Client: The target is a TIM barrel protein from Alphaproteobacteria: MWRMVPSASPLDEKMSRRLTLSRQQMGAYATRLAAFDARLRRHYGIRLAYHHHLMMVAETFQEICQLFDALSTEVGLLLDTGHAMAAGFDYRRLIDRYDTRICHIHLKDVRPAILERVRGQDLSFNAAVRAGMFTVPGDGCIDFGPVASFVLQSGYQAG

The starting binder is this nanobody, numbered sequentially along its chain: QVQLVESGGGLVQAGGSLRLSCAASGAILFLAGMTWFRQAPGKEREFVAAVDELLDLTTYLPSVKGRFTISRDNAKNTVYLQMSSLKPEDTAVYYCGGTSNIFGLNYYNPDYWGQGTQVTVSS

Here is the predicted structure of the unmutated complex.
Amino acid sequence: MWRMVPSASPLDEKMSRRLTLSRQQMGAYATRLAAFDARLRRHYGIRLAYHHHLMMVAETFQEICQLFDALSTEVGLLLDTGHAMAAGFDYRRLIDRYDTRICHIHLKDVRPAILERVRGQDLSFNAAVRAGMFTVPGDGCIDFGPVASFVLQSGYQAG
Amino acid sequence: QVQLVESGGGLVQAGGSLRLSCAASGAILFLAGMTWFRQAPGKEREFVAAVDELLDLTTYLPSVKGRFTISRDNAKNTVYLQMSSLKPEDTAVYYCGGTSNIFGLNYYNPDYWGQGTQVTVSS
């Protein structure tokens, strides 16, 4: 069983202290998340796009796979280029595995020198943002060619 | 468009009990978590307890664990804070917060806040 840090925001906590879910806990979370999506769809006519994110339930590629492999196909994936880079994986892996599940895209770039400092100093997520780890496309190190090709080939329609 | 209204505060002697309520209205089905905070005069607002639907989790400030119990009545869209063994240091304005954050553990930063209810514990 895992516990939150009770007196601090998780986003103000050192990123190394992130709590993680077991496989069983992730499965239970996926079930409840699918039910939450169904509730929103039924009552408000909207559908969830899950945003993978540092310091959240699904941060790493493995965690995203654990979640989405257990999750109802009604819940979409929001692909975030910046969070993929910051979590240490190539966002192309999400395109390769979940192309038909991707329903939204966030284009964030990452400044590599700041990311290296964030990791070396074990900063919090909020401190990393204040330090400028994320930036606009073109100001960092991410190759946006693959996501541009995905958008053109898939017929993706930005909402 | 979520409104939160706290009630149940008041004056109580040390050792006594109170139950606070937080009634939610509006687009409440966006809420995935409900949190109690408190703020004593001259102090920063402090997390007290939270209930998270998606993680199926309750969490407590260490100094209130075992004395306070958070619970949720989904039929009434109301969250309760049952406070017992109250101490003068529990004196504060208690605020209810609601979060639509479904990604994890960020119920420390509610999207919605109530107006607060005063709890005063006399010796």

All structures and binding outcomes here are computed, not measured.

The first design makes two binder changes, Glu53Arg and Asn109Asp. Glu53 in CDR2 forms a salt bridge with target Arg39, while Asn109 in CDR3 has no stable contact. What happens to affinity?

Consultant: Predicted affinity falls sharply, and no reliable binding pose emerges. Arginine probably repels target Arg39, though Asn109Asp may contribute. The starting design stays.

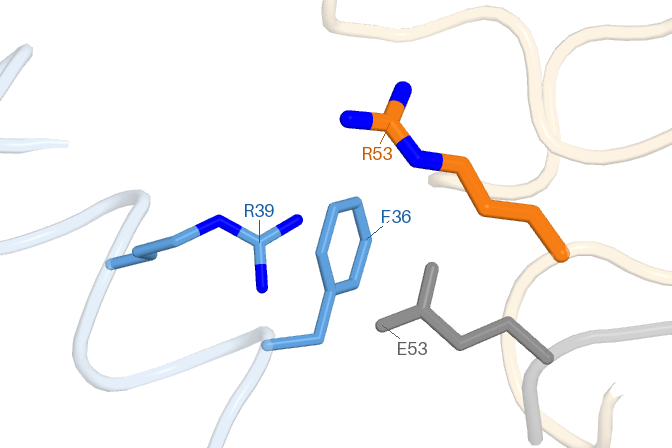
Glu53Arg, with the old side chain gray, the new one orange, and target Phe36 and Arg39 blue. Only one of the repeated predictions is pictured each time, with dashes for its possible hydrogen bonds; the text counts only contacts that most of the models share.

Client: Binder Leu29 in CDR1 rests against target His43 and Tyr44, with backbone hydrogen bonds to Arg39 and Tyr44. Is Leu29Tyr worse at binding?

Consultant: No, it's predicted to be better, and it carries forward. Tyrosine keeps those contacts and also lies against target Arg39. Its broad ring probably covers more of this helix.

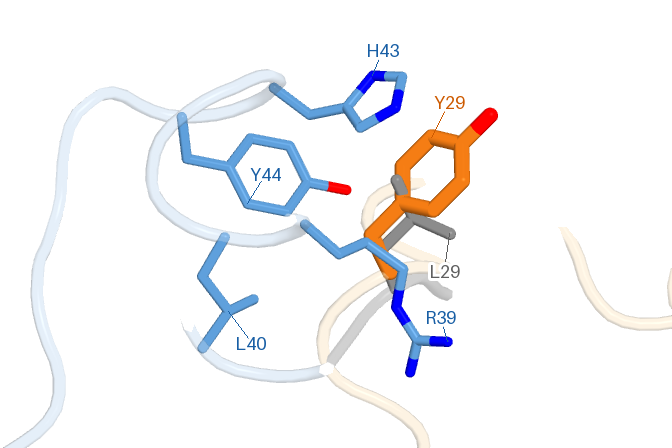
Leu29Tyr beside target Arg39, Leu40, His43 and Tyr44.

Client: In CDR3, Phe103 contacts target Tyr50 and His51 and shares a backbone hydrogen bond with Val57. Binder Tyr107 has no lasting contact. Does Phe103Asn with Tyr107Leu lose or gain affinity?

Consultant: It gains predicted affinity, and both changes are kept. Neither new residue holds a steady contact, but the binder repositions, bringing its Leu55 onto target Val57 and its Asn101 onto target Phe36. The benefit may come from that new fit, and neither change can be credited alone.

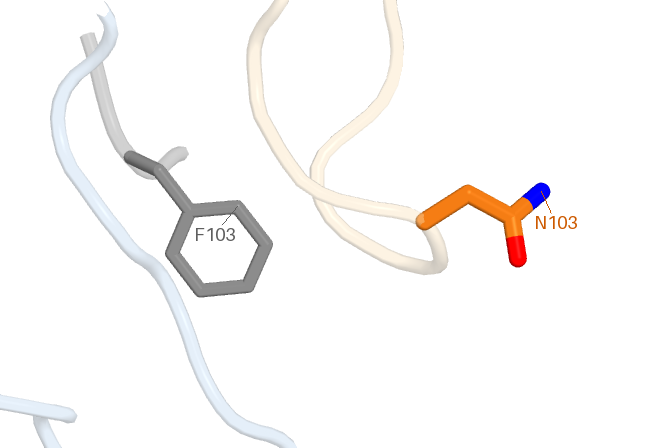
Phe103Asn, with the old binder overlaid on the new pose.

Client: Leu105 in CDR3 only grazes target Pro6. What is the expected outcome of Leu105Trp?

Consultant: Likely comparable to the best design so far, so leucine stays. In a shifted pose, tryptophan just brushes target Met56, and binder Asn101 leaves target Phe36. The large ring apparently finds no pocket to fill.

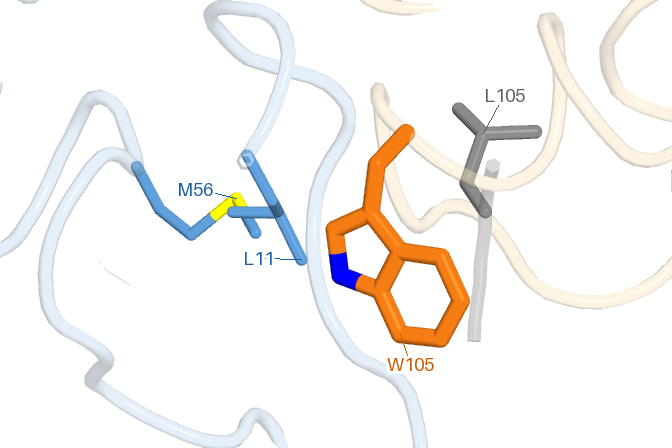
Leu105Trp near target Leu11 and Met56, with the old binder overlaid on the new pose.

Client: Leu31 in CDR1 makes a backbone hydrogen bond to target Arg39, and Leu55 in CDR2 sits against target Tyr29 and Val57. Does Leu31Val with Leu55Trp compromise recognition?

Consultant: Yes, predicted recognition is severely compromised, with no dependable pose, so both are dropped. Tryptophan may be too bulky there, or valine's branching may disturb CDR1.

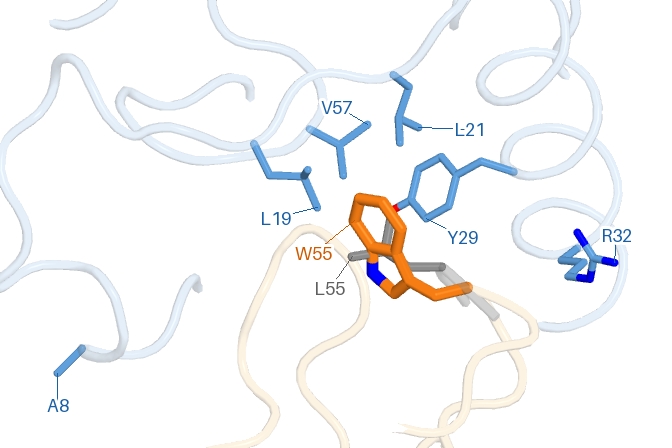
Leu55Trp among target Ala8, Leu19, Leu21, Tyr29, Arg32 and Val57.

Client: Leu54 in CDR2 nestles among target Tyr29, Arg32, Leu33 and Phe36, with a backbone hydrogen bond to Arg32. Binder Leu57 skims target Leu19. What happens to affinity with Leu54Gln and Leu57Pro?

Consultant: Computed affinity falls steeply, no convincing pose remains, and neither is kept. Glutamine puts a polar amide into a largely hydrophobic patch, while proline restricts the backbone. Either could be responsible.

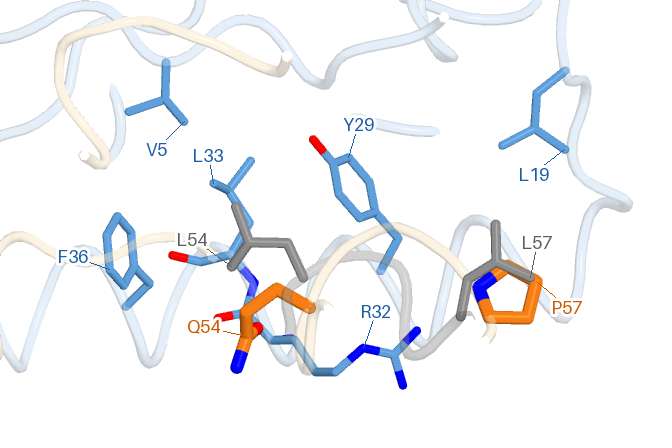
Leu54Gln and Leu57Pro overlaid on the earlier pose, near target Leu19, Tyr29, Arg32, Leu33 and Phe36.

Client: Asn101 in CDR3 touches target Val5 and Phe36. Is Asn101Thr worse than the best design so far?

Consultant: No, they're predicted to be comparable, and asparagine stays. Threonine hydrogen-bonds to target Trp2 and contacts Met4 and Phe36. As the pose moves, binder Phe30 and Ile102 reach target Trp2, and binder Asp52 hydrogen-bonds to target Ser7. These additions bring no clear advantage.

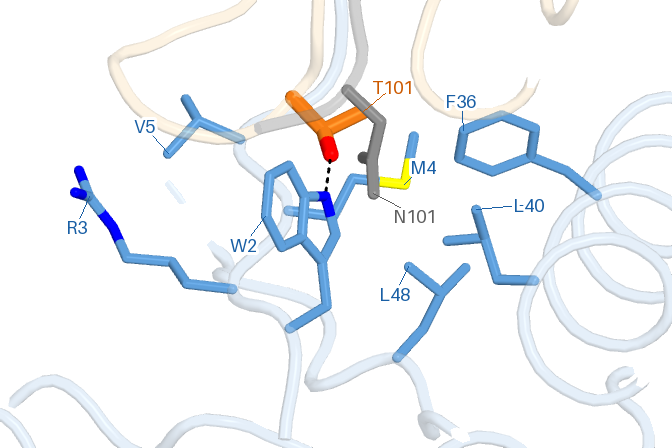
Asn101Thr with nearby target residues, including Trp2, Met4, Val5 and Phe36.

Client: Ala27 in CDR1 lightly touches target Tyr44, and Asp56 in CDR2 lies against target Arg32. Does Ala27Glu with Asp56Ser lose or gain affinity?

Consultant: Neither, by prediction, so the pair is set aside. The pose shifts, with glutamate grazing target Tyr44 and serine scarcely reaching Arg32. This suggests that binder position 56 can manage without a negative charge.

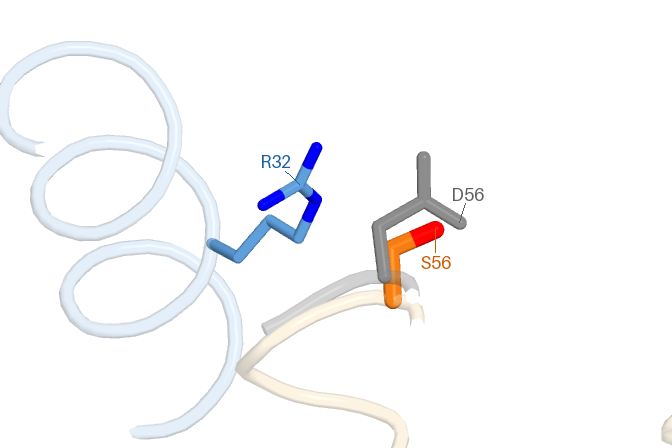
Asp56Ser beside target Arg32.

Client: Ile28 in CDR1 brushes target Tyr44, while binder Leu54 occupies the patch around target Leu33 and Phe36. What should I expect from Ile28Leu with Leu54Phe?

Consultant: Binding is likely much impaired, and both are dropped. Leu28 has no stable contact. Phe54 keeps leucine's contacts and adds target Met4, but the pose shifts and binder Tyr29 loses target Arg39 and His43. The larger ring may pry CDR1 away, although Ile28Leu could also disturb that loop.

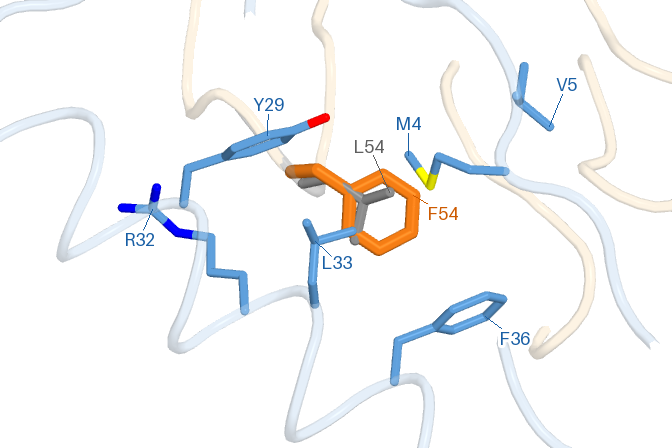
Leu54Phe among target Met4, Val5, Tyr29, Arg32, Leu33 and Phe36.

Client: In CDR1, Tyr29 covers target Arg39, His43 and Tyr44, and binder Ala32 meets target Phe36. Does Tyr29His with Ala32Ile compromise recognition?

Consultant: No, modelled recognition is essentially unaffected, and the best design so far stands. Both new residues keep the old contacts. Histidine's ring plausibly substitutes for tyrosine's, and there seems to be room for isoleucine.

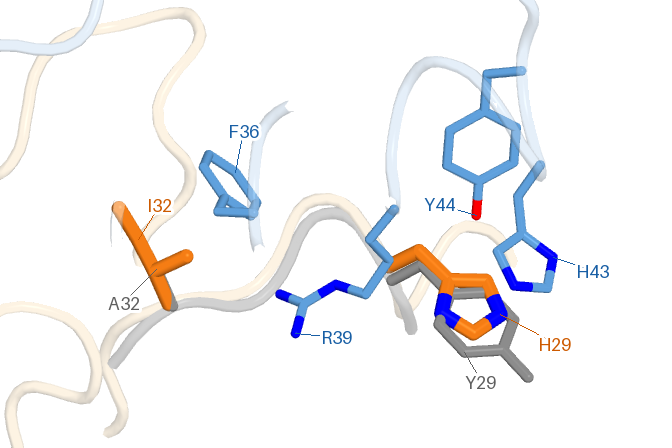
Tyr29His and Ala32Ile beside target Phe36, Arg39, His43 and Tyr44.

Client: Binder Asp56 leans on target Arg32, and Gly104 in CDR3 has no regular partner. What happens to affinity with Asp56Tyr and Gly104Asp?

Consultant: Predicted affinity falls a long way, so neither stays. Tyrosine still meets target Arg32, and aspartate grazes Val5. Binder Leu55 gains target Ala8, but binder Glu53 loses its salt bridge. Bulk at 56 or lost flexibility at 104 might be the cause.

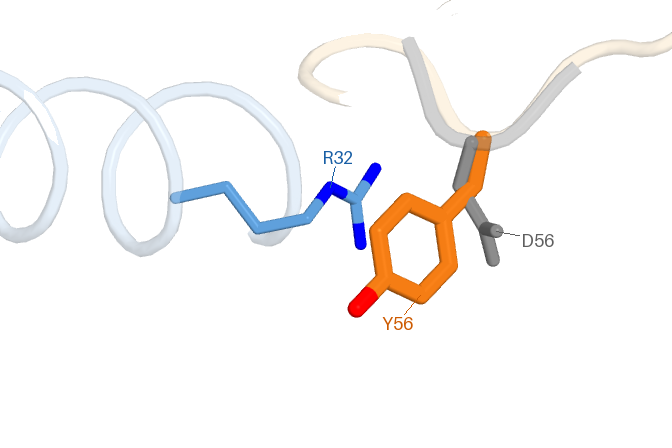
Asp56Tyr beside target Arg32.

Client: Binder Leu55 contacts target Tyr29 and Val57. Is Leu55Tyr alone worse at binding?

Consultant: Yes, it's predicted to be far worse, and leucine stays. Tyrosine keeps both contacts, but the pose changes. Binder Asn101 leaves target Phe36, while binder Ile102 gains target Leu33, Phe36 and a backbone hydrogen bond to target Tyr29. Those contacts don't explain the loss, but together with the tryptophan design, the result suggests that large aromatics fit poorly here.

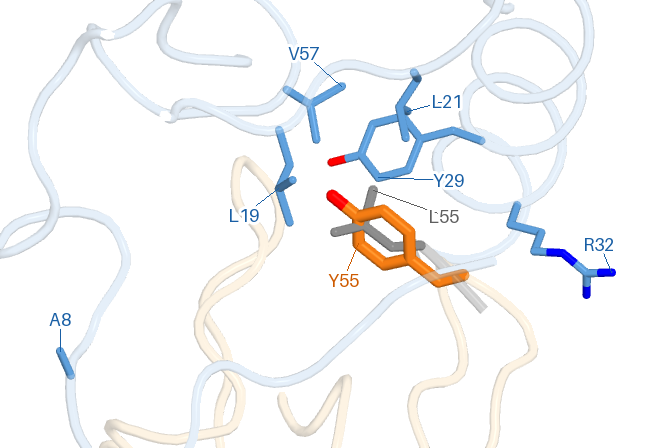
Leu55Tyr among target Ala8, Leu19, Leu21, Tyr29, Arg32 and Val57.

Client: Returning to binder Asp56, against target Arg32, does Asp56Ile lose or gain affinity?

Consultant: It loses a great deal of predicted affinity and is discarded. Isoleucine still contacts target Arg32 in a shifted pose. Since the serine design holds up and the tyrosine design doesn't, this position probably prefers a small polar side chain.

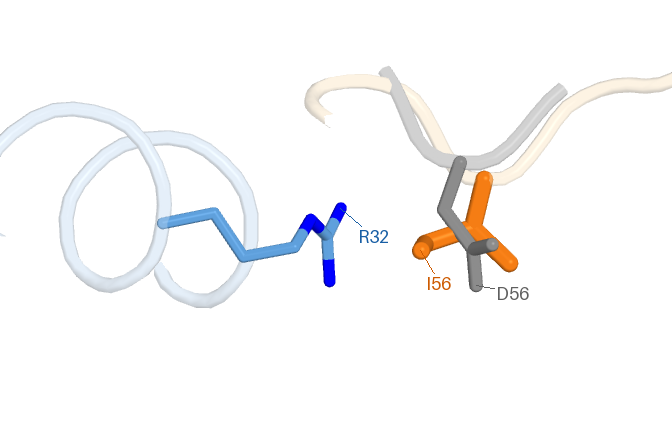
Asp56Ile beside target Arg32.

Client: Binder Glu53 pairs with the charge of target Arg39. What is the expected outcome of Glu53Pro?

Consultant: Likely greatly impaired, so glutamate stays. Proline only skims target Arg32. The salt bridge disappears, the pose moves, and binder Tyr29 and Leu31 lose their backbone hydrogen bonds to target Arg39. Both the lost charge and proline's rigidity may matter.

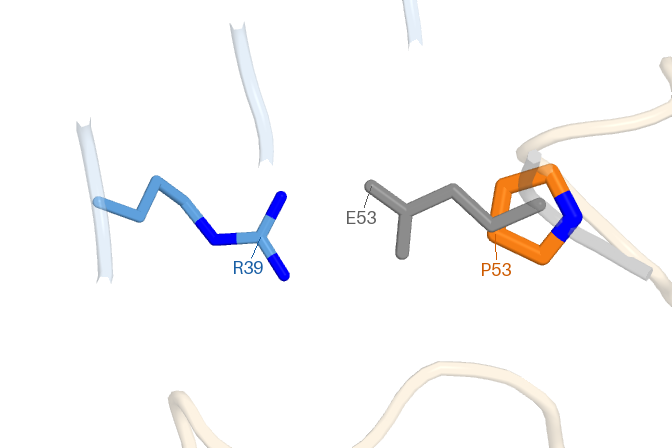
Glu53Pro beside target Arg39.

Client: Binder Leu105 makes only glancing contact with target Pro6. Does Leu105Lys compromise recognition?

Consultant: No, predicted recognition improves, making this the best design so far. Lysine merely brushes target Val5, but a new pose brings binder Ala27 onto target Tyr44 and binder Ile102 onto target Leu48. Target Arg39 loses the salt bridge and both of those backbone hydrogen bonds, so they appear dispensable in this pose. Lysine may suit an exposed position, though its own contacts don't explain the gain.

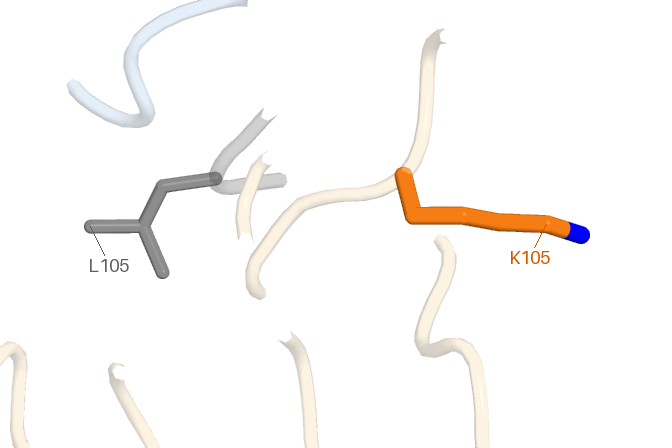
Leu105Lys, with the old binder overlaid on the new pose.

Client: Binder Leu31 now just grazes target Phe36. What happens to affinity with Leu31Ser?

Consultant: Computed affinity falls, and leucine stays. Serine lightly touches target Phe36 and Arg39. Binder Asn103 gains target Trp2, but binder Phe30 and Leu55 lose target Ile46 and Leu21, respectively. Leucine may help by supporting the shape of the loops.

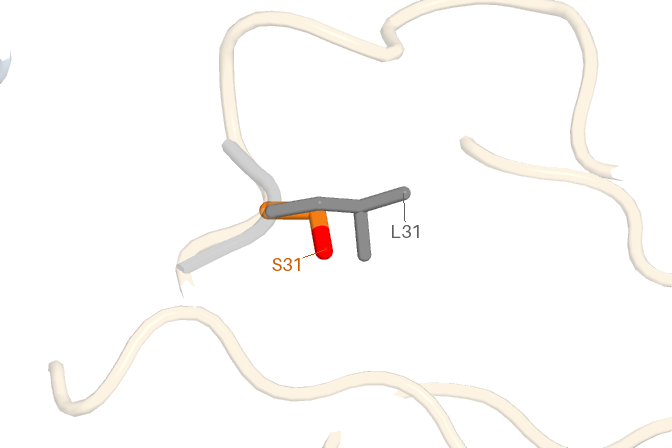
Close-up of Leu31Ser in the binder.

Client: Asn106 in CDR3 rests on target Ser7. Is Asn106Asp worse at binding?

Consultant: No, they're comparable in the predictions, so asparagine stays. Aspartate has no persistent contact, while binder Tyr29 and Leu31 regain their backbone hydrogen bonds to target Arg39. The effects may offset each other.

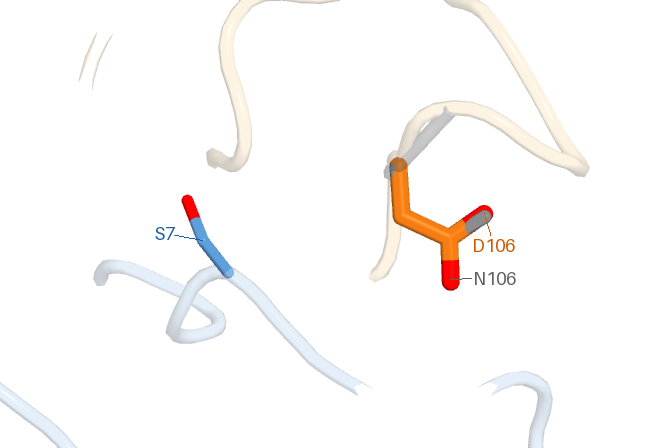
Asn106Asp beside target Ser7.

Client: Binder Ala32 touches target Phe36. Binder Leu54 contacts target Tyr29, Arg32 and Phe36, with a backbone hydrogen bond to Arg32. Does Ala32Gly with Leu54Asn lose or gain affinity?

Consultant: It loses heavily in predicted affinity, with no trustworthy pose, and both are dropped. Each removes nonpolar surface next to target Phe36, which probably undermines that patch, though their effects can't be separated.

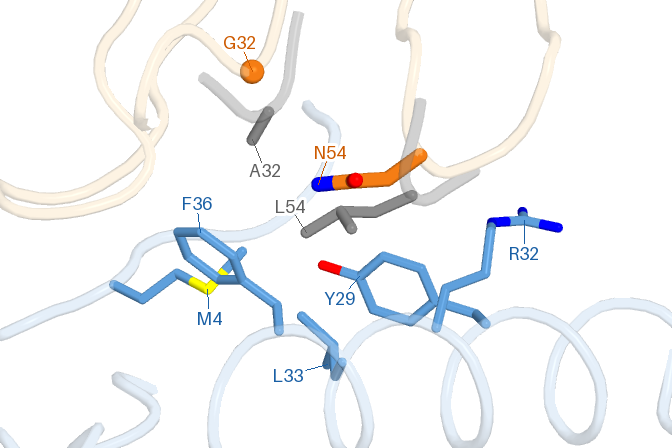
Leu54Asn and Ala32Gly near target Met4, Tyr29, Arg32, Leu33 and Phe36.

Client: Which design is best overall?

Consultant: The one carrying Leu29Tyr, Phe103Asn, Tyr107Leu and Leu105Lys. It is predicted to bind far better than the start, with a confidently modelled interface.

Its sequence is: QVQLVESGGGLVQAGGSLRLSCAASGAIYFLAGMTWFRQAPGKEREFVAAVDELLDLTTYLPSVKGRFTISRDNAKNTVYLQMSSLKPEDTAVYYCGGTSNINGKNLYNPDYWGQGTQVTVSS

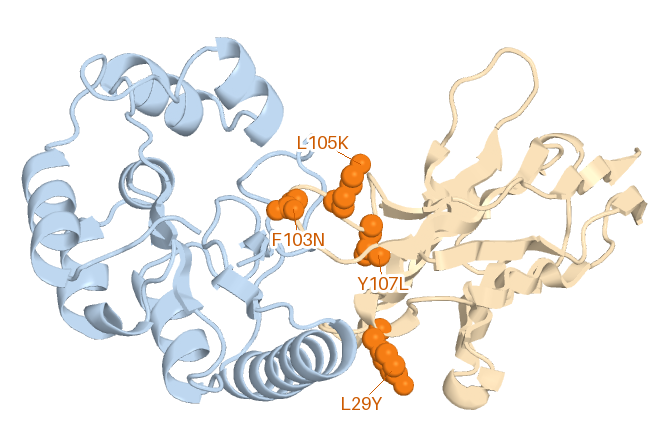
The final complex, with the target pale blue, the binder pale orange and side chains that differ from the start as orange spheres.

Client: What does this target want from a binder?

Consultant: The predictions favor aromatic and hydrophobic side chains against its helices. In CDR1, that means a ring at 29 over target Arg39, His43 and Tyr44, and a supporting leucine at 31. Binder Phe30, never varied, meets target Leu40, Tyr44 and Ile46, while a nonpolar side chain at binder position 32 meets target Phe36.

In CDR2, they favor leucines at 54 and 55 around target Tyr29, although the evidence at 54 comes only from paired changes. Binder position 56 does best with something small and polar beside target Arg32. Glutamate is preferred at 53, even though the final pose lacks its salt bridge.

CDR3 uses backbone hydrogen bonds from Asn101, Asn103 and Leu107 to target Val5, Arg3 and Ser7, with binder Ile102 against target Trp2 and Leu48. Here the predictions favor Asn103 and Leu107 together, and lysine at 105.

They argue against arginine or proline at binder position 53, polar or aromatic replacements at 54, large aromatics at 55, bulky hydrophobic side chains at 56 and serine at 31.